# Side-chain swaps in a minibinder for a bacterial YlxR family protein

Target, a bacterial YlxR family protein: MKGHIPERTCVGCRRKAPKGQFVRVARAPGGGVSIDPTGRSPGRGAYVCPREGCVRQARKRRALSRALRVEVDEGFYDELLRYVLRLRGPQD

Starting minibinder: QPLEKEDSIYINLLKTAIRKQYESDSSEGIALIVKLSEKVSSDKGKDRVAKLLSDNIDDDDLEYIKNKYKKSSAIREIFKRIKALQ

The predicted pose of the binder on its target:
């Protein structure tokens, strides 16, 4: 079927939705882990809702390490939390 | 140990297809990844394919491939190897 848009699963709350509704965290083929704002970086990705609660739940469950199959330290979860909070902004 | 020449060609094409899939994010890209994976015939080649998919494909896409192509014996063989890497 042409045009299938694969769903992704939030590693925090397990909600399934189109890929664009999430923040993507990518593990590059060279091993580095980074936030991927475009969603187009190569490598394995993990997805989290752009919500503080989902990032905190992912941290509690060590979900990024499992999904990316690499150790993800607490500093990265802090970076991700700051990123998500910037996206939501004071307009809410 | 070196790969058979034909498998090495398909593995290099597979690397390119994987990169293009994440740039384009399409079901056509996934189908190409599957087709190239199925062309790799040796046990060592299949180990390489399994590692490439495990390292570079999102879990949601791996689950999609596993379910959609479950009748392919080649795909089942590759997924057995992916499970063994975990």
């Amino acid at each position: 079927m042409k045009g299938h848009i694969p769903e992704r699963t939030c590693v925090g709350c397990r909600r399934k939705a189109p890929k664009g509704q999430f923040v993507r965290v990518a593990r590059a083929p060279g091993g580095g882990v980074s936030i991927d704002p475009t969603g187009r970086s190569p490598g394995r990705g993990a997805y989290v809702c752009p919500r503080e609660g989902c990032v905190r739940q992912a941290r509690k469950r060590r979900a990024l390490s499992r999904a990316l199959r690499v150790e993800v330290d607490e500093g990265f979860y802090d970076e991700l939390l700051r990123y998500v909070l910037r996206l939501r902004g004071p307009q809410d | 140990q070196p790969l058979e020449k034909e498998d090495s060609i398909y593995i290099n094409l597979l690397k390119t297809a994987i990169r293009k899939q994440y740039e384009s994010d399409s079901s056509e890209g996934i189908a190409l990844i599957v087709k190239l994976s199925e062309k790799v015939s040796s046990d060592k080649g299949k180990d390489r394919v399994a590692k490439l998919l495990s390292d570079n494909i999102d879990d949601d896409d791996l689950e999609y491939i596993k379910n959609k192509y479950k009748k392919s014996s080649a795909i089942r063989e590759i997924f057995k190897r992916i499970k063994a890497l975990q």

All structures and binding outcomes here come from computation, and none has been measured.

## Glutamate 28 to lysine, aspartate 55 to proline

How do these swaps in binder helices 2 and 3 compare with the reference, for now the starting design?

Prediction: The variant comes out behind and cannot be placed reliably on the target. Binder Glu28 only grazes target Lys2 and Gly3, and binder Asp55 target Arg27 and Arg44. Lost negative charge or a proline-strained helix could be responsible.

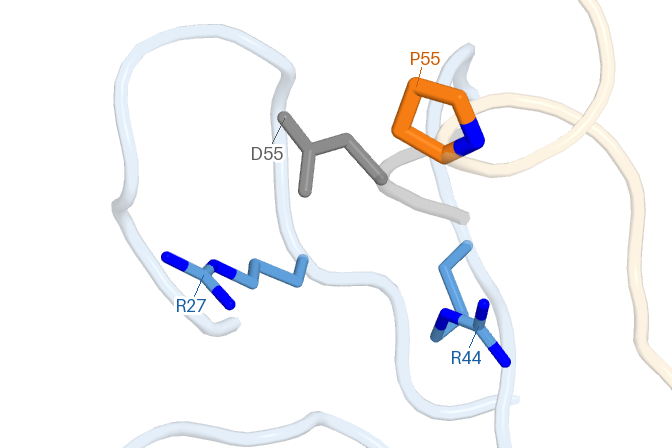
Binder aspartate 55 to proline by target Arg27 and Arg44, with the old side chain gray, the new orange and target residues blue. Here and below, any dashes link polar atoms that lie close in one sampled model; a bond that most other predictions lack is treated as absent in the text.

## Glutamate 23 to glutamine, serine 27 to histidine

What follows from these swaps in binder helices 1 and 2?

Prediction: Computed binding holds about level, and the reference stays. Binder position 23 brushes target Arg40 either way, while His27 rests on target Pro6 where Ser27 lay against target His4.

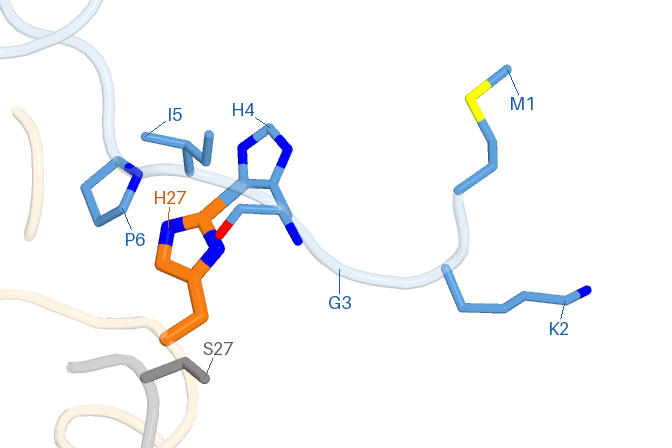
Binder serine 27 to histidine, with target Met1 through Pro6.

## Aspartate 60 to methionine, tyrosine 64 to alanine

How does binder helix 4 take this pair?

Prediction: Computed binding goes down sharply, leaving no dependable pose. In the reference, binder Asp60 lies against target Arg8 and hydrogen-bonds to target Thr9, including its backbone, while binder Tyr64 leans on target His4. Methionine lacks the carboxylate and alanine the ring, so either may matter.

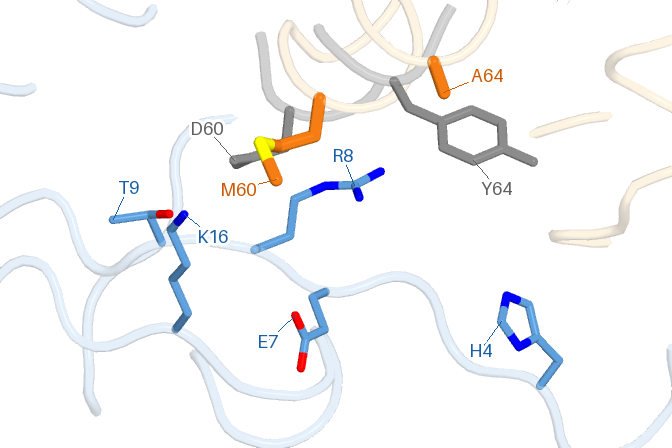
Binder aspartate 60 to methionine and tyrosine 64 to alanine, with target His4, Arg8 and Thr9.

## Tyrosine 22 to lysine, aspartate 58 to glutamate

What if binder helix 1 and the loop before helix 4 change together?

Prediction: This variant is inferior by the score, its placement uncertain. Binder Asp58 forms salt bridges with target Arg8 and Arg24 and hydrogen bonds with target Tyr47 and the Gly45 backbone, a network that a longer acid might disturb. Lysine also adds positive charge where binder Tyr22 skims target Lys19, Arg24 and Arg40.

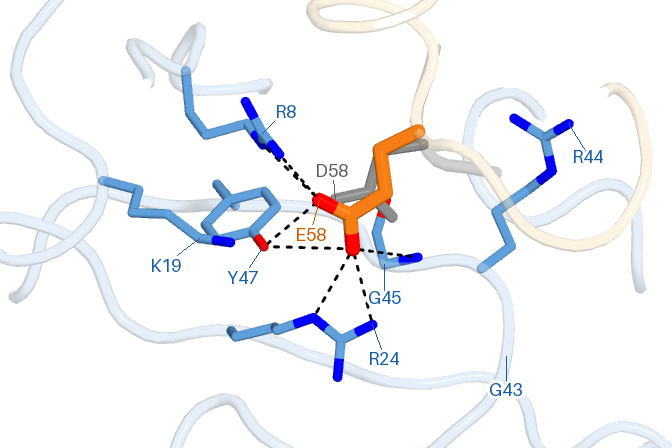
Binder aspartate 58 to glutamate, with target Arg8, Arg24, Gly45 and Tyr47.

## Leucine 53 to phenylalanine, asparagine 56 to leucine

What do these hydrophobic swaps in binder helix 3 do?

Prediction: The score is about even, so neither is kept. Both new side chains merely graze target Arg44. Elsewhere, binder Asp60 gains a salt bridge to target Lys16, while those from binder Asp25 to target Lys19 and binder Asp58 to target Arg24 disappear.

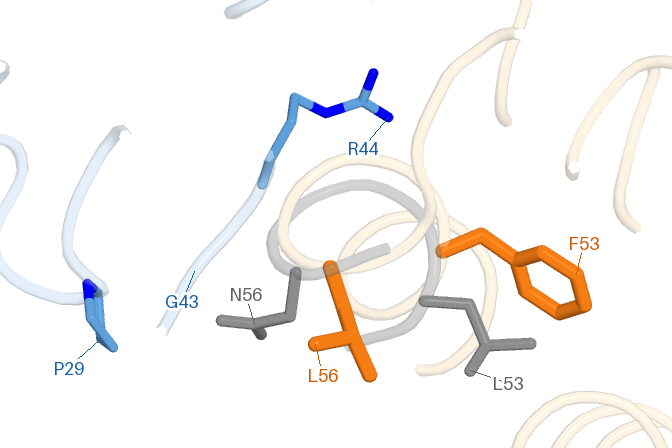
Binder leucine 53 to phenylalanine and asparagine 56 to leucine, with target Pro29, Gly43 and Arg44.

## Aspartate 58 to proline, aspartate 60 to tyrosine

What happens when two nearby binder acids become rings?

Prediction: The variant is expected to be a much weaker binder, and no convincing complex emerges. Both aspartates sit against target Arg8, and the swaps remove the carboxylates that engage target Arg8, Thr9, Arg24 and Tyr47. Their separate costs are unknown.

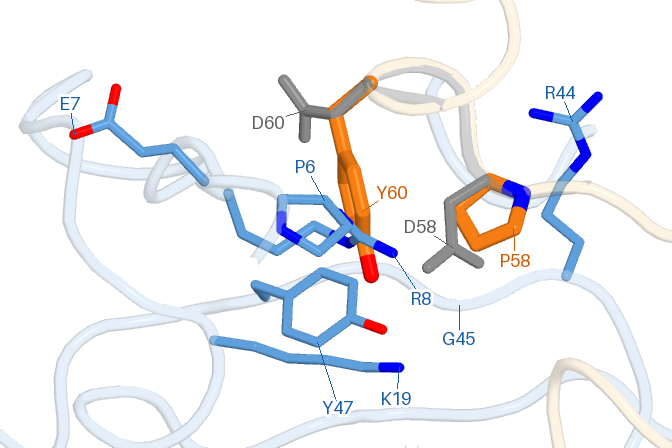
Binder aspartate 58 to proline and aspartate 60 to tyrosine, overlaid on the earlier pose, with target Arg8, Gly45 and Tyr47.

## Aspartate 60 to glutamate

How does a longer acid fare early in binder helix 4?

Prediction: It comes out ahead and becomes the reference. Binder Glu60 still lies against target Arg8 but trades the hydrogen bonds to target Thr9 for a salt bridge with that arginine. The extra carbon probably brings the charges within reach. Binder Asp25 also settles against target Ile5.

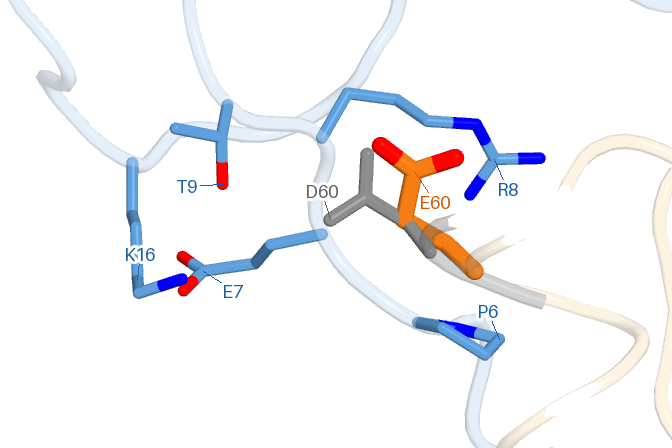
Binder aspartate 60 to glutamate, with target Arg8 and Thr9.

## Aspartate 58 to glycine

What if this binder loop position has no side chain?

Prediction: Computed binding goes down steeply, and the pose becomes unreliable. Glycine cannot make the aspartate's salt bridges to target Arg8 and Arg24 or its hydrogen bonds to target Gly45 and Tyr47. As a lone swap, it marks binder Asp58 as a likely anchor.

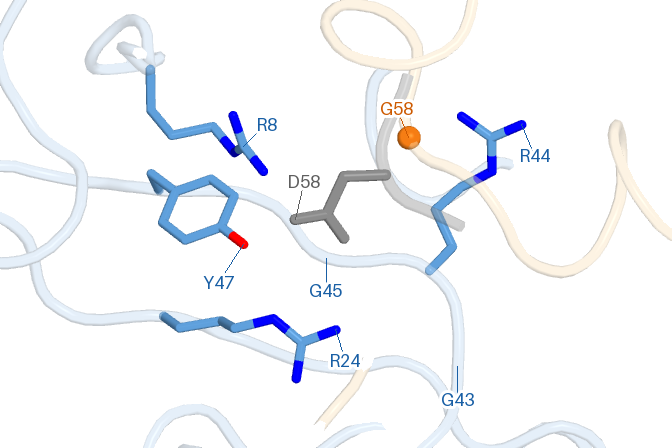
Binder aspartate 58 to glycine, with target Arg8, Arg24, Gly45 and Tyr47.

## Asparagine 56 to leucine, aspartate 58 to glutamine

How do these swaps around the end of binder helix 3 compare?

Prediction: The variant is far inferior by the score, with no trustworthy placement. Binder Asn56 makes only glancing contact, and Leu56 was tolerated in an earlier pair, so suspicion falls on Gln58. It can hydrogen-bond but is longer than aspartate and offers target Arg8 and Arg24 no charge.

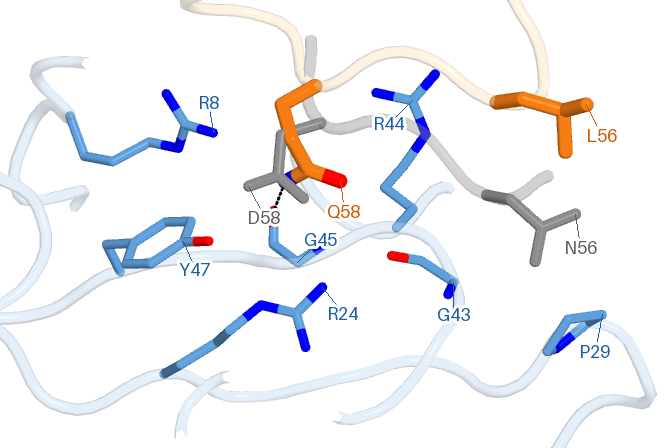
Binder asparagine 56 to leucine and aspartate 58 to glutamine, with target Arg8, Arg24, Arg44 and Tyr47.

## Serine 54 to glutamate, isoleucine 57 to serine

What comes of these polar swaps in binder helix 3 and the following loop?

Prediction: Computed binding goes up, and both join the reference. Binder Glu54 keeps serine's backbone hydrogen bond to target Arg44 and adds salt bridges to target Arg44 and Arg69, while position 57 remains in light contact. Binder Asp55 now pairs with target Arg27, and binder Glu60 hydrogen-bonds to the target Thr9 backbone. The added acid is a plausible cause, though it is not tested alone.

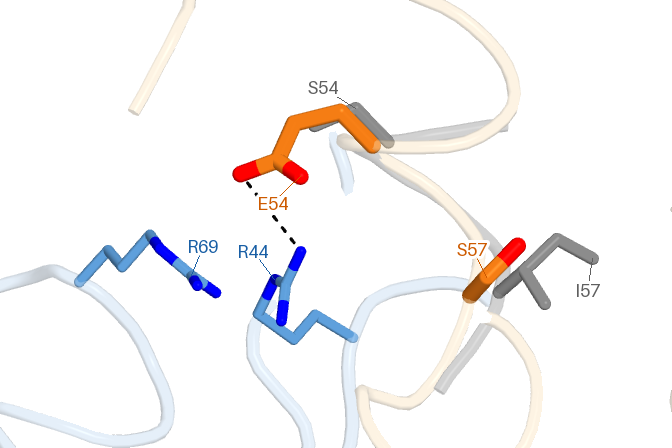
Binder serine 54 to glutamate and isoleucine 57 to serine, with target Arg44 and Arg69.

## Aspartate 59 to alanine

What does a small, neutral residue do at the start of binder helix 4?

Prediction: The variant falls far behind. Binder Asp59 bridges target Arg44 and Arg69, whereas alanine only brushes Arg44. Binder Glu54 apparently cannot make up for the missing acid.

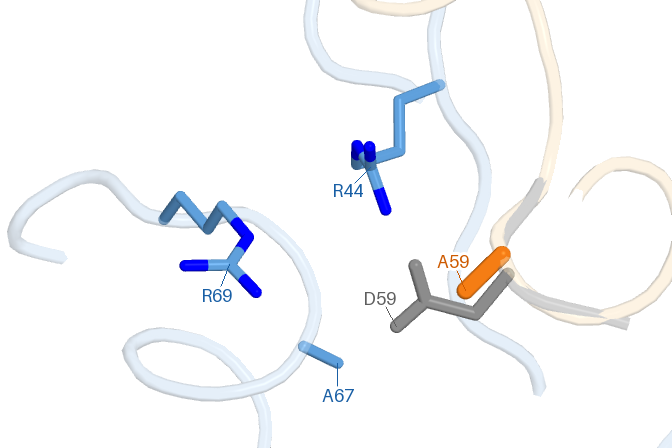
Binder aspartate 59 to alanine, with target Arg44, Ala67 and Arg69.

## Glutamate 54 to glutamine, glutamate 60 to arginine

What if one binder acid turns neutral and another positive?

Prediction: A much weaker binder is expected, and its position is unresolved. Binder Gln54 cannot form Glu54's salt bridges to target Arg44 and Arg69. Binder Arg60 puts a like charge where Glu60 pairs with target Arg8, so repulsion may add to the loss.

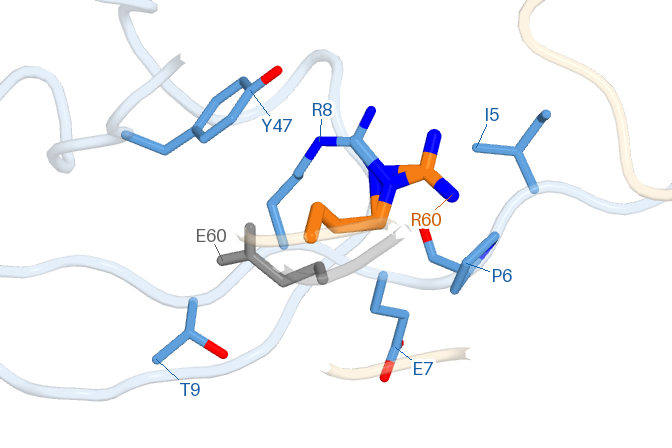
Binder glutamate 60 to arginine, with target Arg8, Thr9 and Tyr47.

## Glutamate 23 to serine, glutamate 60 to valine

How does the binder fare with shorter, uncharged residues in helices 1 and 4?

Prediction: Computed binding goes down heavily, without a credible pose. Binder Glu23 only skims target Arg40, and neutralizing it earlier changed little. Val60 is the likelier cause, since its side chain can neither pair with target Arg8 nor hydrogen-bond to target Thr9.

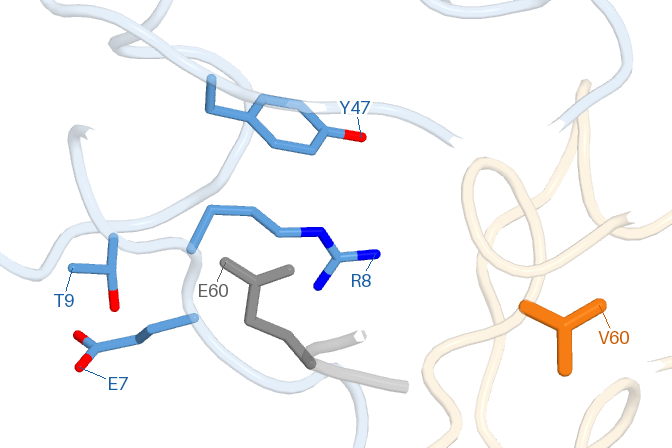
Binder glutamate 60 to valine, overlaid on the earlier pose, with target Arg8 and Thr9.

## Aspartate 58 to glutamate, glutamate 60 to aspartate

What happens when these two binder acids exchange places?

Prediction: The variant is far inferior by the score. Yet binder Glu58 retains the links to target Arg8, Arg24, Gly45 and Tyr47. Binder Asp60 hydrogen-bonds to target Thr9 but loses the Arg8 salt bridge, and binder Glu54 loses its bridge to target Arg44. These shifts do not fully explain so large a drop.

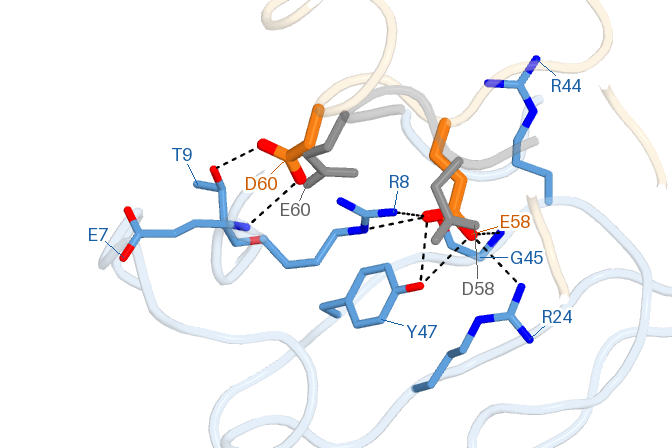
Binder aspartate 58 to glutamate and glutamate 60 to aspartate, with target Arg8, Thr9, Arg24 and Tyr47.

## Aspartate 58 to glutamate

What does this binder loop swap do alone?

Prediction: It comes out far behind, with the pose in doubt. The charge is unchanged, so the site formed by target Arg8, Arg24, Gly45 and Tyr47 seems to favor aspartate's shorter reach. Lengthening an acid helps at binder position 60 and hurts here.

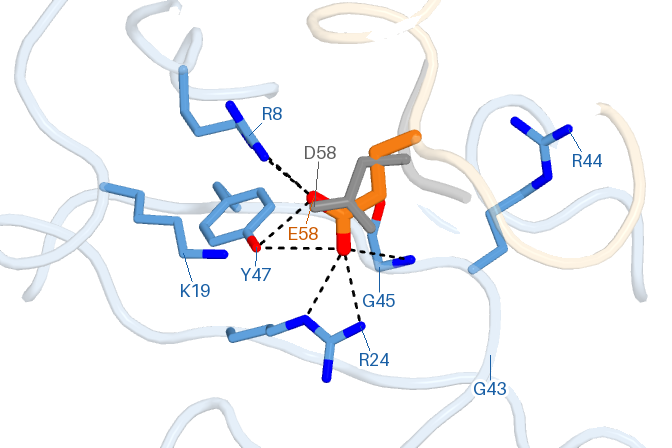
Binder aspartate 58 to glutamate, with target Arg8, Arg24, Gly45 and Tyr47.

## Serine 57 to valine, tyrosine 64 to phenylalanine

What if the binder's loop and helix 4 each give up a hydroxyl?

Prediction: Computed binding goes down. Either ring at binder position 64 rests on target Pro6, and Val57 grazes target Arg44 much as serine does, though no longer target Gly43. The contacts offer no clear explanation.

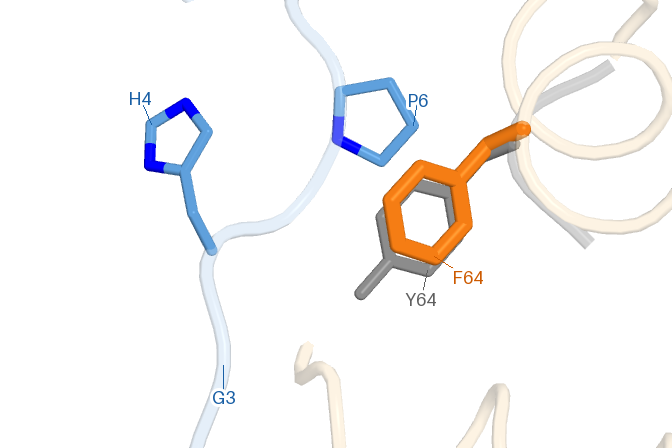
Binder tyrosine 64 to phenylalanine, with target Gly3, His4 and Pro6.

## Tyrosine 22 to isoleucine, serine 57 to glycine

How do smaller residues fare in binder helix 1 and the loop after helix 3?

Prediction: The variant is superior by the score and becomes the reference. Binder Ile22 keeps tyrosine's packing against target Arg40 and Pro42, loses its hydrogen bond to the target Gly43 backbone, and bonds through its own backbone to target Lys19. Binder Gly57 gains a backbone hydrogen bond to target Arg44, perhaps because glycine bends more freely. Binder Asn56 now bonds to target Gly43, and binder Asp25 moves its salt bridge from target Lys19 to Arg8. The gain belongs to the pair, and comes despite lost bridges from binder Asp58 to target Arg24 and binder Glu60 to target Arg8.

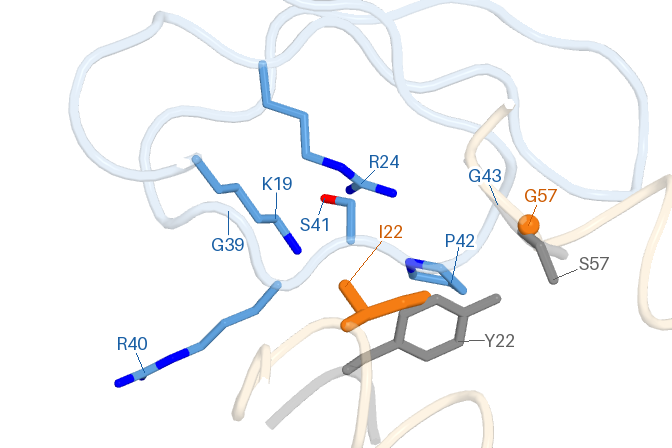
Binder tyrosine 22 to isoleucine and serine 57 to glycine, with target Lys19, Arg40, Pro42 and Gly43.

## Aspartate 25 to asparagine, glutamine 86 to aspartate

What if a negative charge moves from the binder's loop after helix 1 to its tail?

Prediction: This is expected to be a weaker binder. Binder Asn25 still lies against target Lys19 but loses the salt bridge to target Arg8. Binder Asp86 finds no steady partner, whereas Gln86 brushed target Arg69. Bridges from binder Glu54 to target Arg44 and binder Asp55 to target Arg27 also vanish, suggesting that an acid's location matters beyond net charge.

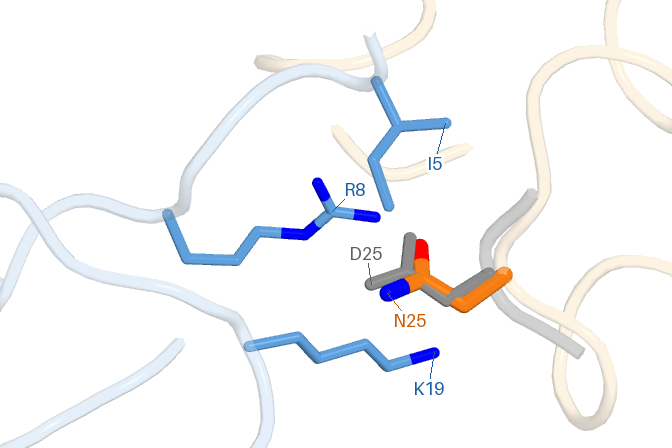
Binder aspartate 25 to asparagine, with target Ile5, Arg8 and Lys19.

## The resulting design and what this target favors

The best design carries tyrosine 22 to isoleucine, serine 54 to glutamate, isoleucine 57 to glycine and aspartate 60 to glutamate. It comes out far ahead of the start in the prediction, with a confidently modelled interface.

Final minibinder: QPLEKEDSIYINLLKTAIRKQIESDSSEGIALIVKLSEKVSSDKGKDRVAKLLEDNGDDEDLEYIKNKYKKSSAIREIFKRIKALQ

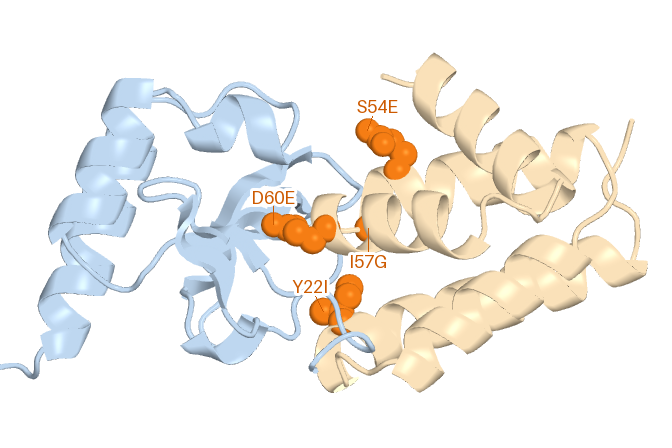
The whole final complex, target pale blue and binder pale orange, with side chains that differ from the start as orange spheres.

The predictions favor acids placed precisely against the target's arginines. Single swaps give the firmest evidence: aspartate at binder position 58 for target Arg8, Gly45 and Tyr47, aspartate at 59 for target Arg44 and Arg69, and glutamate at 60 beside target Arg8 and Thr9. Binder Glu54 reinforces the Arg44 and Arg69 site, binder Asp55 meets target Arg27, and binder Asp25 and Asp61 also pair with target Arg8.

Around these acids, paired swaps support glycine at binder position 57, its backbone bonded to target Arg44, and isoleucine at 22 against target Arg40 and Pro42. Binder Ile30 and Tyr64 provide nonpolar contact with target Pro6.

The predictions argue against removing the charge at binder positions 58 to 60, placing a positive residue beside target Arg8, or lengthening binder Asp58 even by one carbon.